Interviewer: A tryptophan on a strand stands out at this site on a glyoxalase/bleomycin resistance protein/dioxygenase superfamily protein from Terriglobales.

The target is: MRLDPAPPIAKTLFEGVNPILRIDSLTISLDYYVRTLGFKIQWEAPFFVCVSRDRCHLFLSEGDQGHRGTWIWAGVTDVDALFAEYTAAGARIRHPPTNYPWGREMQVADPDGNILRLGCETKGSEATGEWLDMEGHRWDFIKGRWHREV

The starting nanobody is: QVQLVESGGGSVQAGGSLRLSCAASGSISDFLLMAWFRQAPGKGREGVAVIVLGVPVRDAVKGRFTISQDNAKNTLYLQMNSLKPEDTAMYYCAALDKRRALSSRPVTPENYYWGQGTQVTVSS

The two are predicted to dock like this:
């Protein structure tokens, strides 16, 4: 007769994530996210709103939750198509679609300085381009290494 | 089917305090948010305070009102201090279920649970 093995450790699944973005004005931010960035209002509460586009949900907090200047990476199927849409809508493009070893992405700002890094798969026919970091410094990829521009 | 019942309203002189309660018939941990709204005569309904995922979003009414909850009692509170005649209104408790809030369909006011309201009257 063999002893039964120890019971397995219980598992849990992450069911999603909803970033909380701190903002100064829901009126200004909702106009930008809905009209310019193509989000819709998922639900509203006093001083706190959920906006969504496709599978992406963002919480907008006109209050003490969150921190200013939050950066979020979000995957999109076609960043170049989105860039054309956002340019036509007058979005605040911080950096245009650029190839990197990790993906192809652009940076889009909101009115409160939050940054959406929007990315898709690398475009194999294009070389690695300029990186714009969080402090506004620009970097070039030369011979396998990153070099800060002067 | 969840029911919300407000209490604690009444008449008070300017400068006074009241604490409103909202008792839920089920577990308030099932809600993504609970909120207080108010409606003065002849005006639209306005948001007063909200708790989202157990945390208040901001100070309410220039810091005079404090929202809180007691999960063991399934009750939401609104502590109202330094009351002014302009605070006179019917106060409503509202809640949005977590499952509904996270679904793909947009939420409308009809998707919230609402209490029947409790009257607050502040005299000069």
């Amino acid at each position: 007769m063999r002893l039964d093995p120890a019971p397995p450790i219980a598992k849990t699944l992450f069911e999603g994530v909803n970033p909380i973005l701190r903002i100064d004005s829901l009126t200004i931010s909702l106009d930008y996210y809905v009209r310019t960035l193509g989000f819709k209002i998922q639900w509203e509460a006093p001083f706190f709103v959920c906006v969504s586009r496709d599978r992406c949900h963002l919480f907008l907090s006109e209050g003490d939750q969150g921190h200013r200047g939050t950066w979020i990476w979000a995957g999109v199927t076609d960043v170049d198509a989105l860039f054309a849409e956002y340019t036509a809508a007058g979005a605040r493009i911080r950096h245009p679609p650029t190839n990197y070893p990790w993906g192809r992405e652009m940076q889009v700002a909101d009115p409160d300085g939050n940054i959406l890094r929007l990315g898709c798969e690398t475009k194999g026919s294009e070389a690695t381009g300029e990186w714009l970091d969080m402090e506004g410094h620009r970097w070039d990829f030369i011979k396998g290494r990153w070099h800060r521009e002067v | 089917q969840v029911q919300l019942v407000e209490s604690g309203g009444g008449s008070v002189q300017a400068g006074g305090s009241l604490r409103l309660s909202c008792a839920a018939s089920g577990s308030i941990s099932d809600f993504l948010l609970m909120a207080w709204f108010r409606q003065a005569p002849g005006k639209g309904r306005e948001g007063v305070a909200v708790i989202v995922l157990g945390v208040p979003v901001r100070d309410a009414v220039k810091g005079r009102f404090t929202i809180s909850q007691d999960n063991a009692k399934n009750t939401l509170y609104l502590q109202m201090n330094s009351l002014k005649p302009e605070d006179t209104a019917m106060y409503y408790c509202a809640a949005l279920d977590k499952r509904r809030a996270l679904s793909s369909r947009p939420v409308t006011p009809e998707n919230y649970y609402w209490g029947q309201g409790t009257q607050v009257t502040v005299s000069s």

How do they meet?

Designer: The structures are computed, and the rankings reflect predictions rather than measured affinities. Numbering runs sequentially along each chain, without an antibody scheme. The binder's Leu32, Leu33, Leu96, Ala101 and Val107 gather around target Trp43. CDR3 follows that strand, while CDR2 meets the target's Pro46, Phe47, Phe48 and the loop from Glu62 to Gln65.

Interviewer: In CDR3, Ser104 grazes target Lys40 and Gln42, and Pro106 rests against that lysine. What about Ser104 to Asp with Pro106 to Val?

Designer: That mutant ranks far higher and becomes the baseline. Asp104 hydrogen-bonds to target His57 and, through its backbone, Gln42. Val106 keeps the lysine contact, and binder Pro109 now meets target Glu44. The loop may be better anchored, though neither edit can take sole credit.

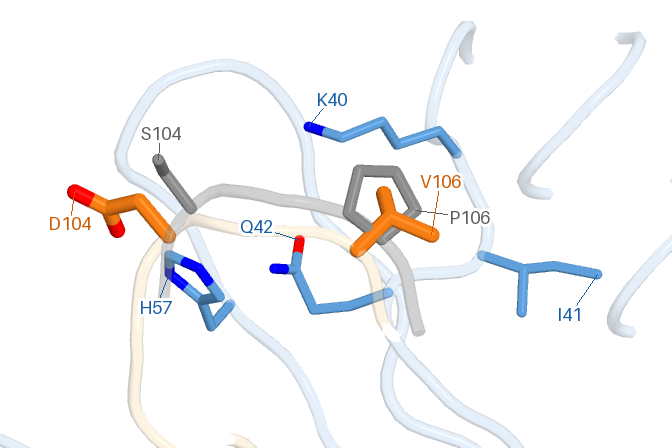
Ser104 to Asp and Pro106 to Val, old side chains gray and new ones orange, beside target Lys40, Gln42 and His57 in blue. The close-ups each come from a single predicted structure, whose polar contacts are dashed; the text follows the consensus of the predictions, so the two can differ.

Interviewer: Val50 in CDR2 sits against target Pro46. How does Val50 to Asn fare?

Designer: It ranks far lower. Asn50 hardly reaches the proline, and binder Ala35 and Leu33 lose their respective contacts with target Pro46 and Trp43. A polar amide probably suits this nonpolar patch poorly.

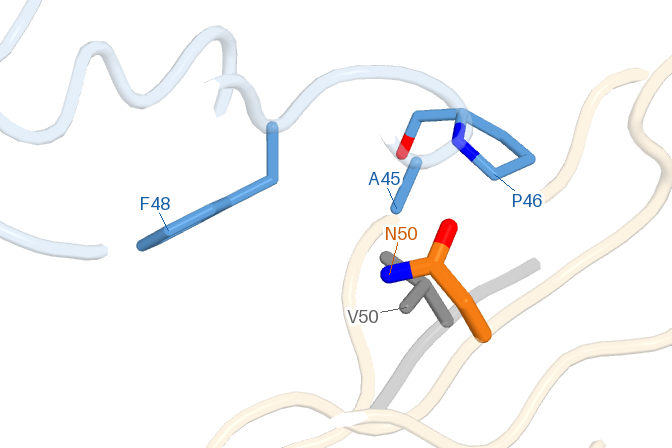
Val50 to Asn near target Ala45, Pro46 and Phe48.

Interviewer: And Leu96 to Phe, where the CDR3 leucine leans on target Trp43?

Designer: The mutant ranks much lower, and its placement on the target is too uncertain to describe. The ring may be too bulky for the space.

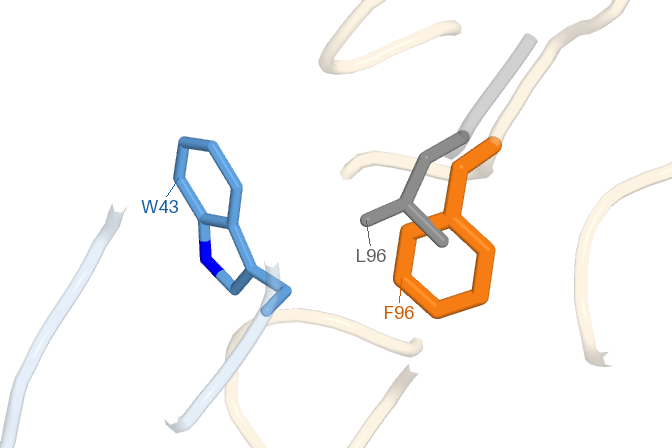
Leu96 to Phe beside target Trp43.

Interviewer: Leu32 in CDR1 touches the same tryptophan. What does Leu32 to Ile do?

Designer: The ranking is about level, so leucine stays. Ile32 still meets target Trp43, although binder Asp104 loses its bond to target His57. A similarly sized aliphatic side chain seems acceptable.

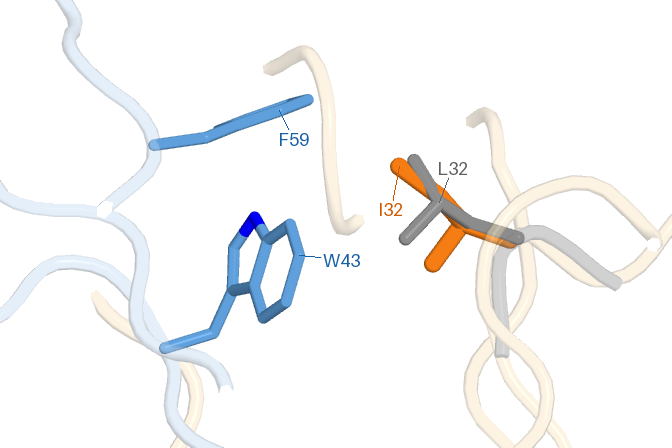
Leu32 to Ile with target Trp43 and Phe59.

Interviewer: Arg58 in CDR2 lies against target Phe47 and forms a salt bridge with Glu62. What happens with Arg58 to Gly?

Designer: It ranks about the same, and arginine is kept. Glycine gives up both interactions, and neighbouring backbone bonds to target Asp64 and Gln65 disappear. The contacts don't explain why this costs so little.

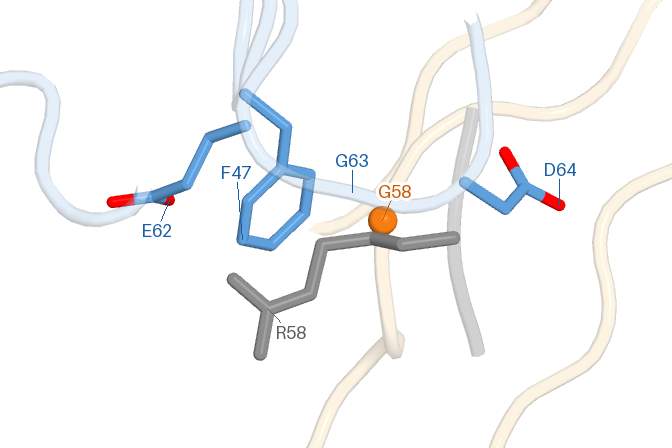
Arg58 to Gly near target Phe47, Glu62 and Asp64.

Interviewer: Also in CDR2, Val52 contacts target Phe48. How about Val52 to Phe?

Designer: That ranks far lower, with no reliable arrangement of the complex. Crowding is a plausible cause, since phenylalanine needs much more room than valine.

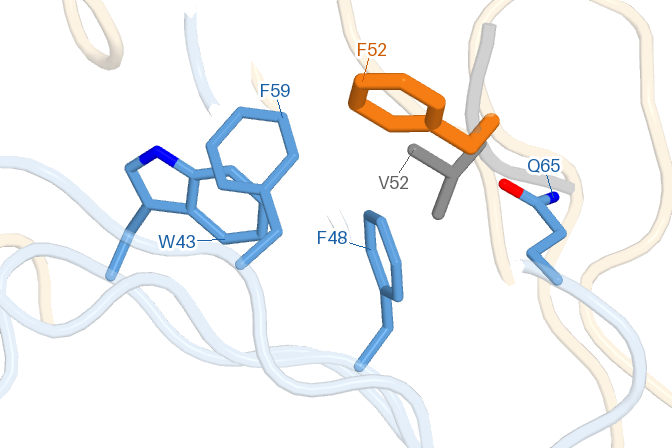
Val52 to Phe among target Trp43, Phe48, Phe59 and Gln65.

Interviewer: Ser103 in CDR3 bonds through its backbone to target Gln42. Where does Ser103 to His land?

Designer: Far lower than the baseline. The bond survives, and only the contact between binder Pro109 and target Glu44 goes, which hardly accounts for the drop. Perhaps the larger side chain disturbs the loop.

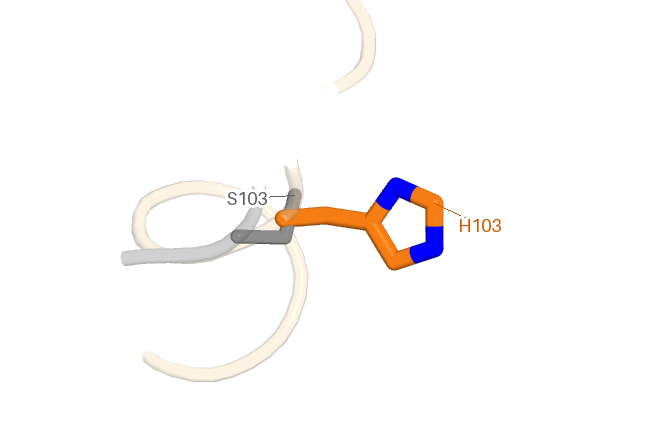
Ser103 to His in the binder.

Interviewer: Take Val55 to Phe with Arg105 to Glu. The CDR2 valine has packing and a backbone bond with target Gln65, and the CDR3 arginine's backbone bonds to target Gln42.

Designer: The pair ranks higher and joins the baseline. Both backbone bonds persist, and binder Val52 adds one to target Gln65. Phe55 lacks the valine's packing, however, and binder Ser103 and Pro109 loosen their hold. The CDR2 backbone may sit better, or glutamate may suit nearby target Lys40, but the edits' effects can't be separated.

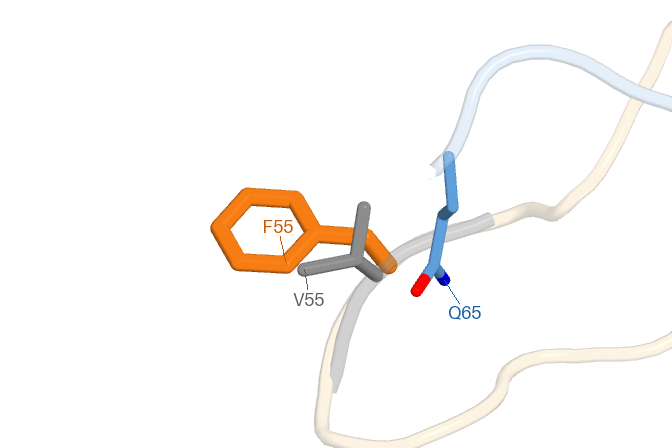
Val55 to Phe beside target Gln65.

Interviewer: What about Leu32 to Phe with Arg58 to Leu? The original leucine touches target Trp43, and the arginine engages target Phe47 and Glu62.

Designer: Together they rank far lower. Phe32 reaches target Phe59 as well as Trp43, but Leu58 only brushes target Asp64. Binder Val57 leaves target Phe47, and Val52 loses its new bond. Since glycine is tolerated at position 58, I suspect poor fit more than the missing salt bridge.

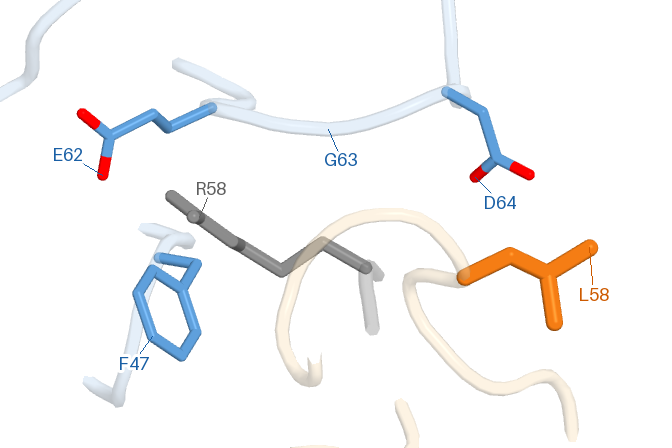
Arg58 to Leu near target Phe47, Glu62 and Asp64.

Interviewer: In CDR2, Leu53 skims target Phe59, while Val57 rests on target Phe47 and Phe48 and pairs backbones with Asp64. How do Leu53 to Phe and Val57 to Ile do?

Designer: They rank lower. Phe53 settles against target Phe59 and Ile57 adds contact with target Gln65, but binder Phe55 loses its backbone bond to that glutamine. The added bulk may shift the loop.

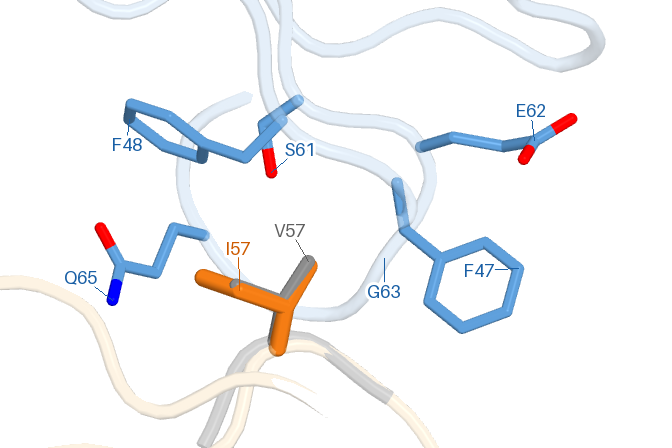
Val57 to Ile with target Phe47, Phe48 and Gln65.

Interviewer: Suppose Leu32 to Phe, beside target Trp43, comes with Asp104 to Tyr, where the aspartate bonds to target Gln42 and His57.

Designer: This mutant ranks lower. Phe32 again adds target Phe59. Tyr104 keeps the backbone bond and lies against target Arg55 and His57, without the hydrogen bond to the histidine. Either ring could be responsible.

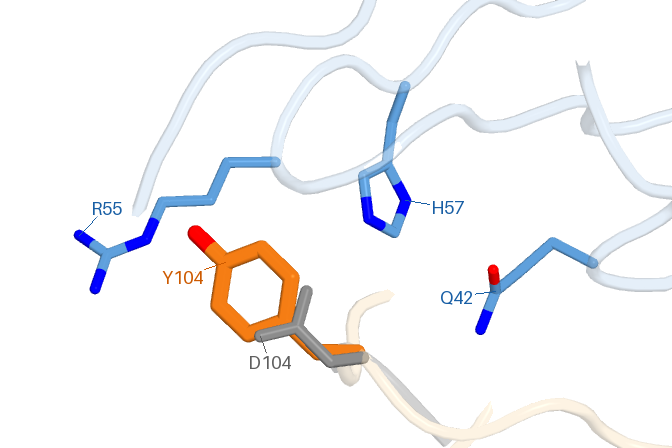
Asp104 to Tyr near target Gln42, Arg55 and His57.

Interviewer: And Val57 to Tyr with Val107 to Glu? The first valine meets target Phe47, Phe48 and Asp64; the second, in CDR3, pairs backbones with target Gln42.

Designer: The result is a far lower rank. Glu107 keeps its pairing. Tyr57 gains hydrogen bonds to target Ser61 and Gln65 but loses the one to Asp64, and binder Val52 and Phe55 lose theirs to target Gln65. Tyrosine may displace CDR2, though glutamate could contribute to the drop.

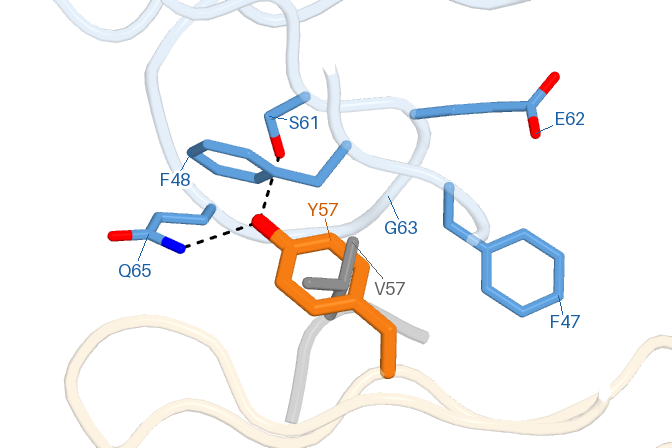
Val57 to Tyr among target Phe47, Phe48, Ser61 and Gln65.

Interviewer: Back at the CDR3 leucine against target Trp43, what does Leu96 to Trp give?

Designer: It ranks far lower. Trp96 finds no consistent contact, and the bonds from binder Ala101 to target Trp43 and binder Asp104 to target His57 vanish. Alongside the phenylalanine result, this suggests too little room for an aromatic ring.

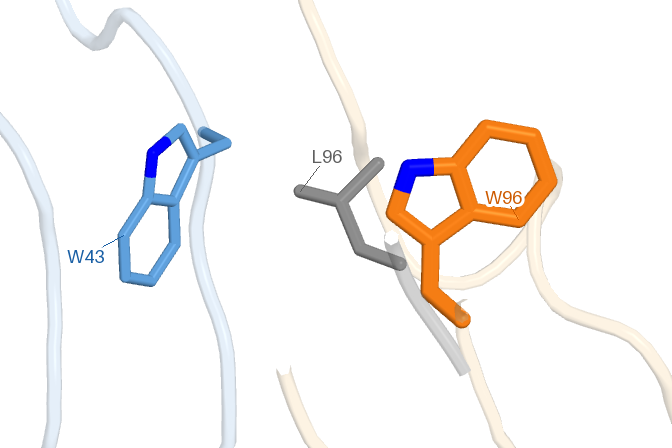
Leu96 to Trp beside target Trp43.

Interviewer: In this baseline, binder Ser103 only grazes target Gln42 and His57. What about Ser103 to Gly?

Designer: The rank is essentially unchanged, so serine remains. Glycine makes similarly faint contact, and binder Asp104 loses its bond to target His57. Given the histidine mutant, small size may matter more than serine's hydroxyl.

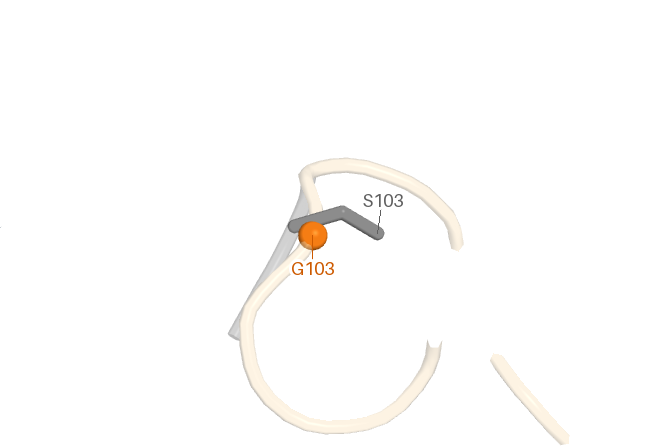
Ser103 to Gly in the binder.

Interviewer: Leu33 in CDR1 lies against target Trp43 and Ala45. How does Leu33 to Trp compare?

Designer: It ranks higher and becomes the baseline. Trp33 keeps both partners, binder Tyr112 now presses against target Trp43, and binder Ser103 regains its backbone bond to target Gln42. The broad indole probably fills out the cluster around the target's tryptophan.

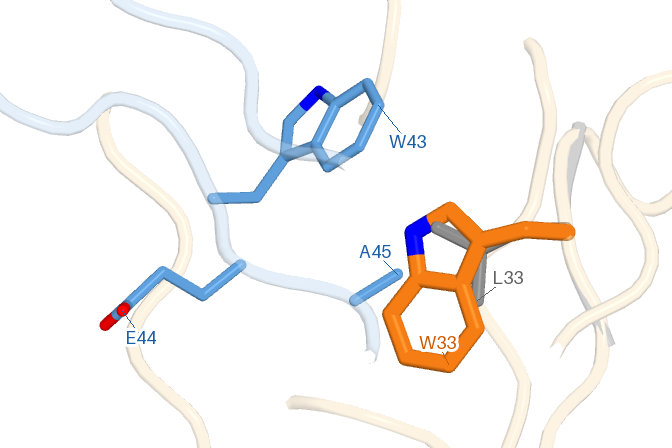
Leu33 to Trp with target Trp43, Glu44 and Ala45.

Interviewer: Consider Arg58 to Ser with Ser103 to Asp. The arginine contacts target Phe47 and Glu62, and the serine has that bond to Gln42.

Designer: The combination ranks lower. Asp103 keeps the bond, but Ser58 makes only glancing contacts, and binder Val57 loses its pairing with target Asp64. Glycine at 58 has similar losses without a penalty, so aspartate may be the problem, though no mutant isolates it.

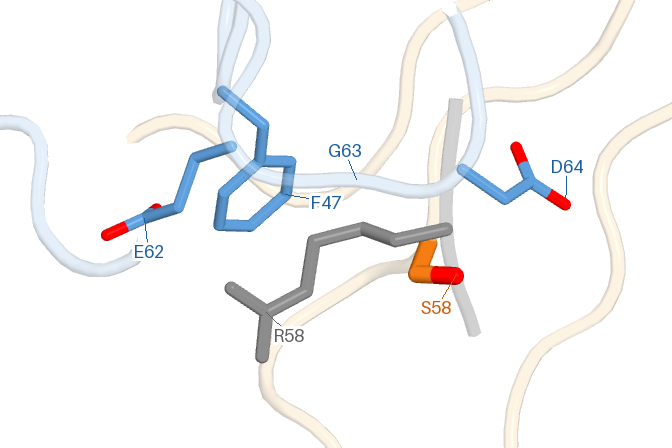
Arg58 to Ser near target Phe47, Glu62 and Asp64.

Interviewer: Which design comes out best overall?

Designer: The one carrying Leu33 to Trp, Val55 to Phe, Ser104 to Asp, Arg105 to Glu and Pro106 to Val. It ranks far higher than the start, with a confidently predicted interface.

Its sequence is: QVQLVESGGGSVQAGGSLRLSCAASGSISDFLWMAWFRQAPGKGREGVAVIVLGFPVRDAVKGRFTISQDNAKNTLYLQMNSLKPEDTAMYYCAALDKRRALSDEVVTPENYYWGQGTQVTVSS

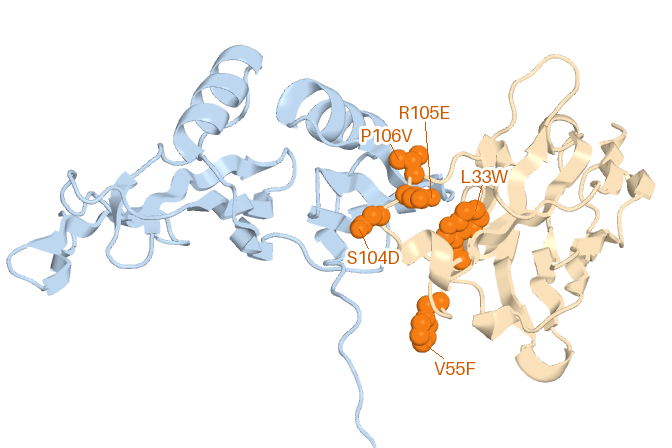
The final complex, with the target pale blue, the binder pale orange and side chains that differ from the start as orange spheres.

Interviewer: So what does this target want from a binder?

Designer: The predictions favor a fitted hydrophobic cluster around target Trp43: tryptophan at binder position 33, leucine at 96, and leucine or isoleucine at 32, supported by Ala101 and Tyr112. Against target Pro46, Phe47 and Phe48, they favor compact valines at binder positions 50, 52 and 57, with Ala35 and Phe37 helping cover the proline.

Backbone hydrogen bonds carry much of the rest, from CDR3 to target Gln42 and from CDR2 to target Asp64 and Gln65. The favored binder has a small residue at 103, Asp104 together with Val106, and Phe55 together with Glu105. Its Arg58 salt bridge appears dispensable.

The predictions argue against aromatic rings at binder positions 52 and 96, asparagine at 50 and histidine at 103. Extra bulk at 32 and 57 is also suspect, though that evidence comes only from paired edits. Those mutants gain side-chain contacts yet rank lower, so added contact alone is a poor guide.